Sequence changes in a minibinder against an OsmC family protein

Target, an OsmC family protein from Lentilactobacillus curieae: MGKYVVHSTLRPLGTQVMNQTGGHAYLADEPAVAKGTDAAPNPVQYLLGAVGSCMSVTARNIENEEADLKIKKFKVDVYGETTTYPDGSSKVTSMDIKLTAETNLSPEDHNFL

Starting minibinder, 79 residues: DNKFELDIRLVDGKISVTSHTELSERIIRIVIRLALQLALLFPDVTVKVRIKSGSRFKFEVEFDDGDVKVEFERRRRRR

A model of the two together, with the target as the first chain:
Amino acid sequence: MGKYVVHSTLRPLGTQVMNQTGGHAYLADEPAVAKGTDAAPNPVQYLLGAVGSCMSVTARNIENEEADLKIKKFKVDVYGETTTYPDGSSKVTSMDIKLTAETNLSPEDHNFL
Amino acid sequence: DNKFELDIRLVDGKISVTSHTELSERIIRIVIRLALQLALLFPDVTVKVRIKSGSRFKFEVEFDDGDVKVEFERRRRRR
């Protein structure tokens, strides 16, 4: 069980947002068509990236725990859709995730368990 | 052979997982762990993992709000 915090500060230029968490910092923004400066991914893209990152880190943790498992390739493509509601609120309402992996395991893997 | 591909969909507080290839039991356990971890990112999400082989489901795992249910949909040798 962990507790996490991110400090987000709106910068003076466009829609640039500085995020700080622990010893790390990263920028968020919007594309020019959304009145941003196109200097960084937007908030939705970071959310999709967090999902892909979470799955990828978990795959590594599994590899470290499982005897004789080697993950040769692991790729996660995350697609998201947003919906804007009549009250002006907006949220990610669906995600489609394509996960592709290659391991040293096979369908004929034999176990003594 | 040792490659697998999953289609995962999150919509309306539900996560579903589909494999388009047949998976070994060991890979299925890895897939279930991945789906469980994804569910933990989203509070109040119902997760159903159904691993299909042809027209059948080999495993079904369901997570209810605040509780985890594990159901094994045992295979049919044929229809």

The site combines a strand edge with a neighboring helix. The binder's first strand pairs through backbone hydrogen bonds with the target strand along M95 to T103. Its first helix lies against a largely nonpolar target surface running from V51 to I62, bordered by the acidic E65 and E66. All structures and binding effects described here are predicted by computation, not measured in a laboratory. Each trial alters the parent sequence, meaning the best binder so far.

Trial 1 makes D1S+N2E+Q37K. Binder D1 grazes target L105 and P107, binder N2 pairs with target T103, and binder Q37 rests on target C54 and T58. Predicted affinity rises, and the variant becomes the parent sequence. The new serine hydrogen-bonds to target E102, the glutamate extends backbone pairing to target L105, and the lysine stays on target T58. Binder R33 gains a salt bridge to target E66, while binder E5 loses one to target K98. A better-secured strand end may explain the gain, though no change is tested alone.

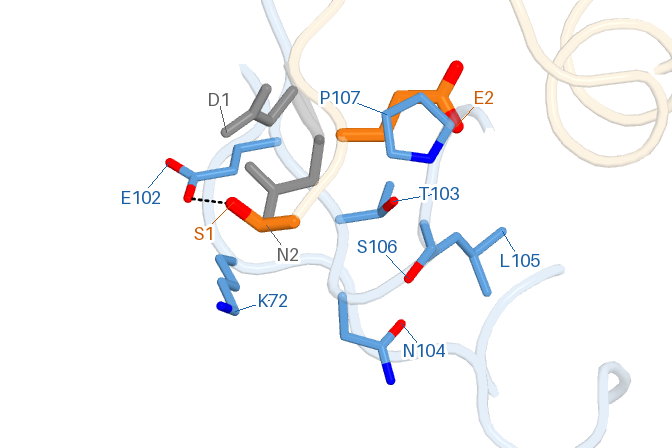
N2E and D1S, with old side chains in gray and new ones in orange, beside target residues including E102, T103 and L105 in blue. Dashes in these pictures mark polar contacts in a single prediction; the text counts only contacts that most of the models share.

Trial 2 tests I8L+K37I+L38F+L41I. Binder I8 contacts target M55 and I97, while the three helix residues cover target T58, M55, V51 and C54. The combination is predicted to impair binding and is dropped. No reliable bound arrangement emerges, so new contacts cannot be assigned. All four replacements are hydrophobic, which suggests that shape matters here as well as nonpolar character.

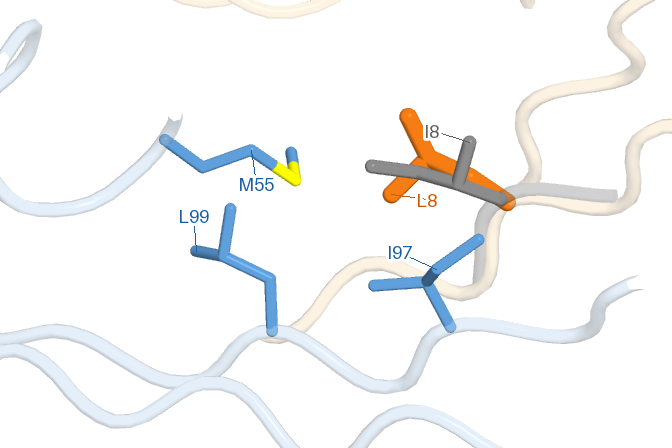
I8L beside target M55, I97 and L99.

Trial 3 introduces E2V+R26F+F42I. Binder E2 pairs with target T103 and L105, binder R26 forms a salt bridge with target E66 and a hydrogen bond to the target A67 backbone, and binder F42 brushes target M95. The variant scores below the parent sequence, which is retained. Its placement on the target is uncertain, but phenylalanine can supply neither of the arginine's polar interactions, a plausible cost.

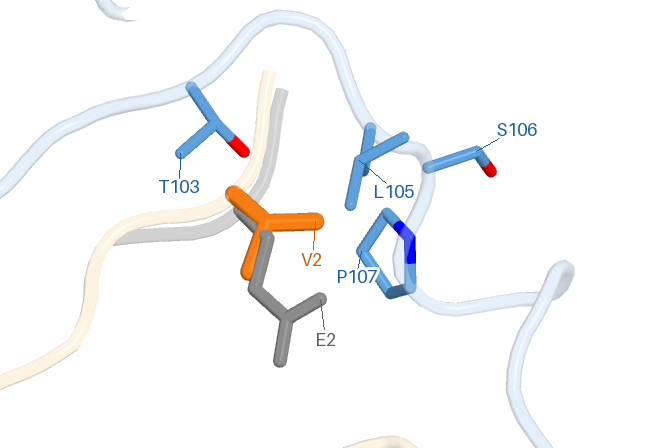
E2V near target T103, L105 and P107.

In trial 4 the changes are L10I+G54A+S55N. Binder L10 meets target M95 through both backbone pairing and packing, while the two loop residues have no persistent target partner. The result is a predicted gain, and all three are kept. Isoleucine preserves both interactions, and binder F42 now settles against target M95. The strand preference of a β-branched residue may help, although the loop changes could also contribute.

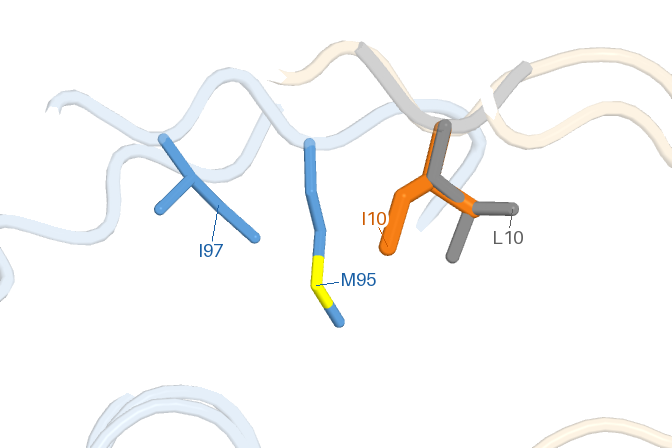
L10I with target M95 and I97.

Trial 5 combines K3R+I10L+V11G, at positions lying against target E102, M95 and S94, respectively. Predicted affinity falls, and the changes are discarded. Leucine adds contact with target I97 and binder F42 reaches target V51, but the arginine and glycine make only glancing contacts. Lost packing at both places, together with glycine's flexibility, may loosen the paired strand.

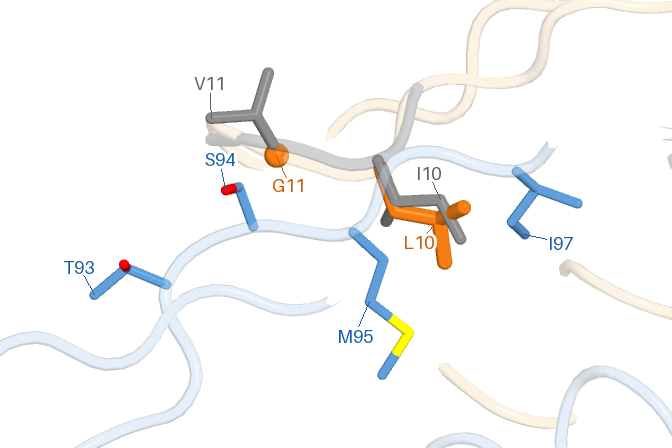
I10L and V11G alongside target T93, S94, M95 and I97.

Trial 6 applies E2R+L6F+I30R. Binder E2 pairs with target T103 and L105, binder L6 sits on target L99, and binder I30 nestles against target I62 and L69. A large predicted loss follows, leaving the parent sequence in place. The complex cannot be modelled with confidence. Placing a charge against aliphatic side chains at position 30 is a likely liability, and a ring at position 6 may crowd the interface.

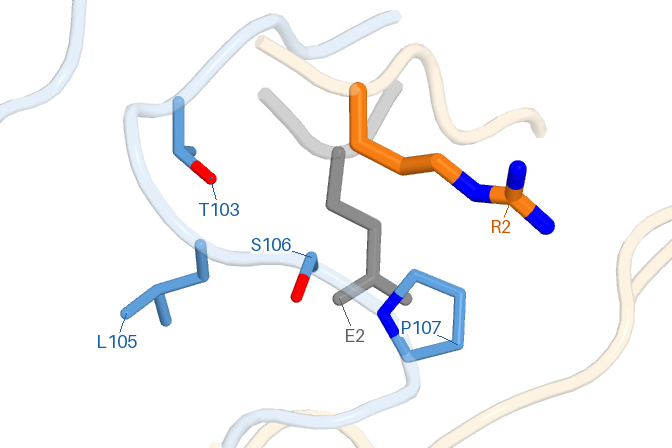
E2R near target T103, L105 and P107.

Trial 7 makes F4W+R9P+R26P+L38A. Binder F4 contacts target L99 and A101, the two arginines form salt bridges with target D96 and E66, and binder L38 touches target M55. This variant scores far below the parent sequence and is set aside. It has no dependable docked structure. The prolines remove both charges and, lacking a backbone NH, probably disturb the binder's strand and helix, while the other changes may spoil the nonpolar fit.

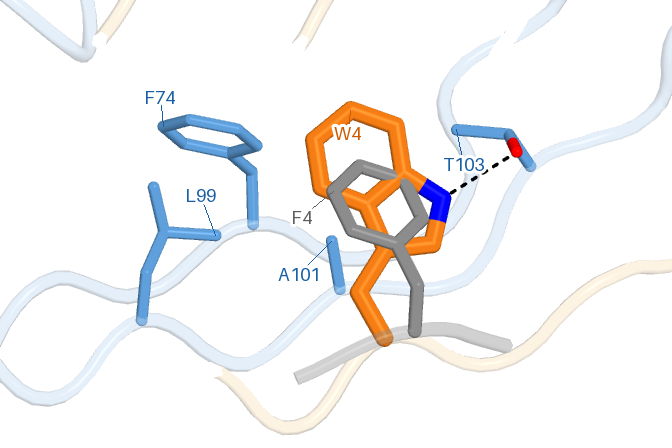
F4W among target F74, L99, A101 and T103.

Trial 8 tests R29K+L40E+K48F+R76P, all at binder positions without lasting target contact. The set is predicted to improve binding and is carried forward. The new residues likewise form no stable contacts, so the interface does not explain the result. An effect on the binder's own fold is possible.

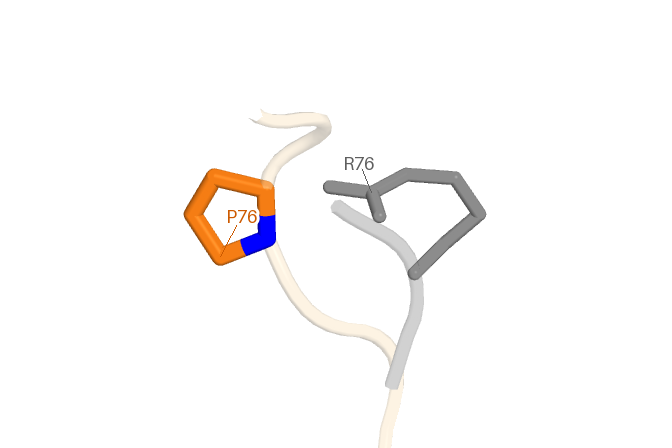
R76P, with the old binder superimposed on the new pose and no target residue near enough to draw.

Trial 9 introduces V11K+I27T+F57E. Binder V11 rests on target S94 and binder I27 on target L105, while binder F57 has no regular partner. Predicted affinity rises, giving a new parent sequence. Lysine maintains the contact with target S94, threonine only skims target L105, and glutamate remains unengaged. With no contact gained, the cause is unclear.

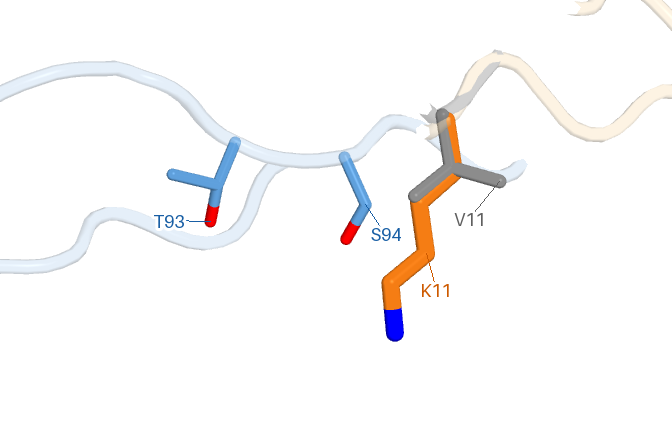
V11K beside target T93 and S94.

In trial 10 the changes are R9E+D12F+F42L. Binder R9 forms a salt bridge with target D96, binder D12 has no sustained contact, and binder F42 leans on target M95. Predicted affinity falls sharply, and none is kept. Glutamate now places a negative charge beside target D96, the new phenylalanine hardly reaches target T93, and leucine loses hold of target M95. Turning attraction into repulsion probably contributes, and extra packing by binder L34 and L38 does not compensate.

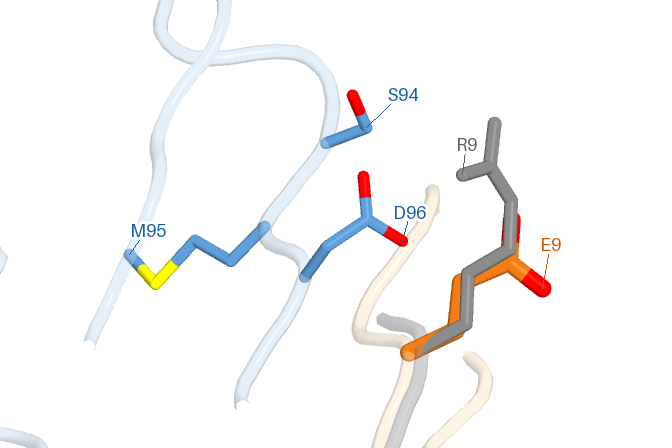
R9E with target S94, M95 and D96.

Trial 11 combines T21D+V45S+R50F+R56G, replacing binder residues that do not consistently touch the target. The variant scores above the parent sequence and replaces it. The new residues also stay out of the interface, but packing shifts elsewhere. Binder L34 trades target A59 for M55, binder I8 leaves target M55, and binder F42 gains target V51. An indirect adjustment of the fit may be responsible.

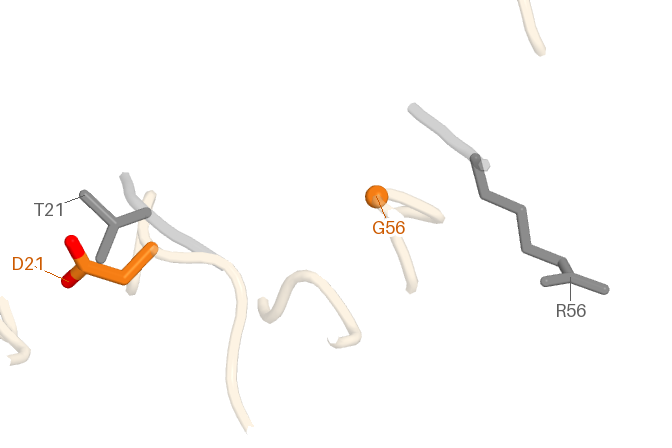
R56G and T21D, with the old binder overlaid on the new pose and no target residue close enough to show.

Trial 12 applies I8E+S24D+L41I. Binder I8 pairs with and lies against target I97, binder S24 grazes target S106, and binder L41 contacts target C54. These changes are predicted to impair binding severely and are dropped. Positions 8 and 41 keep their contacts, but a carboxylate now sits against nonpolar target I97, and the new aspartate approaches target D109. The cost of stripping water from a charge, plus repulsion between acids, could account for the loss.

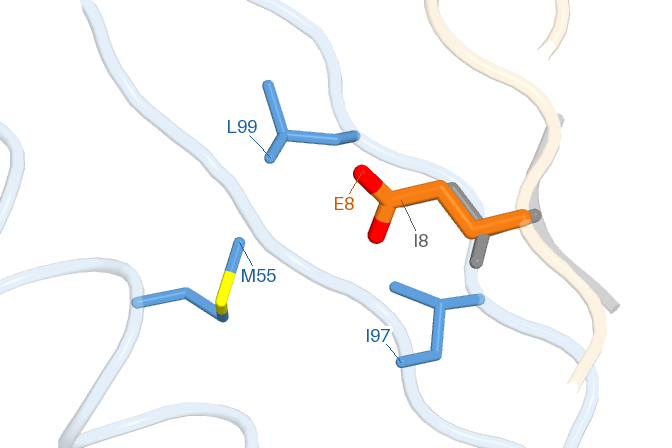
I8E beside target M55, I97 and L99.

Trial 13 makes S1D+E2N+K3R+I10L. Binder S1 touches target K72 and hydrogen-bonds to target E102, binder E2 contacts target T103, L105 and P107, and binder K3 and I10 rest on target E102 and M95. The outcome is a predicted loss, so the parent sequence stands. Aspartate gains a salt bridge to target K72 but lies near the like charge of target E102. Asparagine keeps the pairing while shifting from target P107 to S106, arginine makes only light contact, and leucine adds target I97. Repulsion and looser packing at position 3 may outweigh the additions.

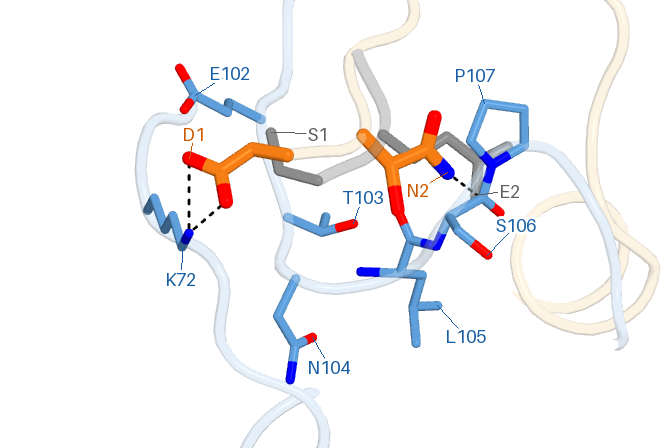
E2N and S1D near target K72, E102, L105, S106 and P107.

Trial 14 tests E2L+E5R+A54P. Binder E2 pairs with target T103 and L105, binder E5 touches target T100 and has by now regained its salt bridge to target K98, and binder A54 has no steady partner. The variant scores far below the parent sequence and is discarded. Leucine retains only the pairing with target T103, arginine loses the salt bridge, and proline adds no contact. A frayed strand end and the reversed charge near target K98 are both plausible causes.

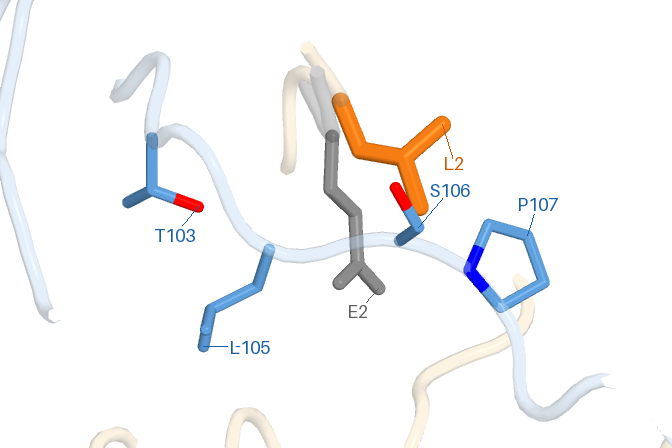
E2L with target T103, L105 and P107.

Trial 15 introduces E5Q+R9E+I30V. Binder E5 and R9 form salt bridges with target K98 and D96, and binder I30 spans target I62 and L69. Predicted affinity falls, and the parent sequence is retained. Glutamine still touches target K98 without the ion pair, glutamate faces acidic target D96, and the shorter valine no longer reaches target L69. Binder E25 also comes near target E108. Poorer charge matching probably contributes, as in trial 10.

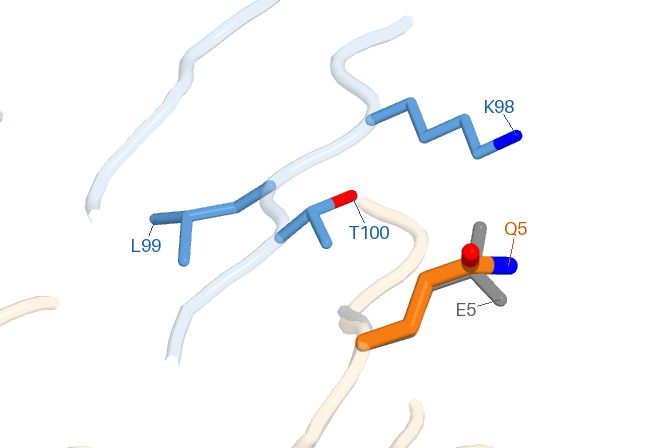
E5Q alongside target K98, L99 and T100.

Trial 16 combines S1D+V31I+K69T. Of these binder residues only S1 steadily engages the target, touching its K72 and hydrogen-bonding to its E102. The set is predicted to impair binding and is not adopted. Aspartate again exchanges the hydrogen bond for a salt bridge to target K72 and a like-charge approach to target E102. A neutral residue may suit this mixed-charge spot better, though the other two changes could act through the fold.

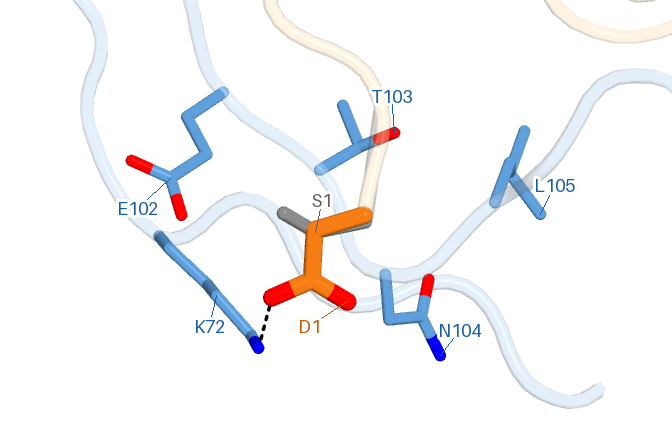
S1D near target K72, E102 and T103.

The best design overall comes from trial 11 and carries the changes of trials 1, 4, 8, 9 and 11. It scores far above the starting design, and its interface is predicted with confidence.

Final minibinder: SEKFELDIRIKDGKISVTSHDELSERTIKIVIRLALKLAELFPDSTVFVFIKSANGEKFEVEFDDGDVKVEFERRPRRR

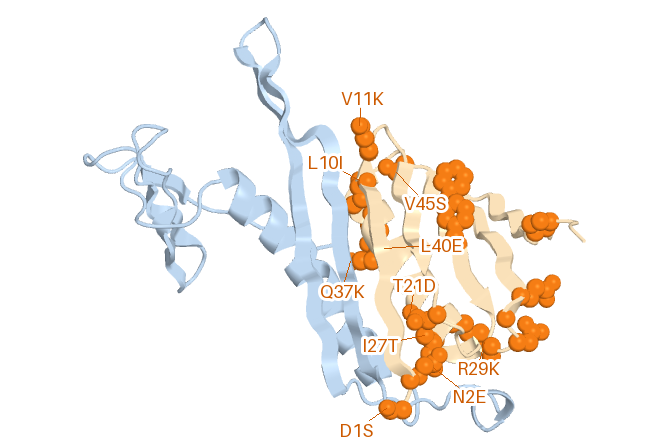
The final complex, with the target in pale blue, the binder in pale orange and side chains that differ from the start as orange spheres.

The predictions favor a continuous binder strand whose positions 2, 4, 6, 8 and 10 pair with the target backbone from L105 to M95. Hydrophobic binder F4, L6, I8 and I10 match target A101, L99, I97 and M95. On the strand's other face, an acid at position 5 and a base at position 9 complement target K98 and D96, and a small neutral hydrogen-bonding residue appears to suit position 1. On the helix, the favored design keeps arginines at 26 and 33 for the target's E65 and E66 patch. Aliphatic residues at 30, 34, 38 and 41, joined by binder K37 and F42, cover the target's nonpolar helical surface.

Because every trial bundles several changes, these preferences are inferences, and some predicted gains arise from positions outside the interface. The predictions argue against charges at binder positions 8 and 30, acids facing target D96, E102 or D109, and a base facing target K98. They also disfavor proline or glycine within the contacting strand, proline in the contacting helix, and larger rings at positions 4, 6 and 38.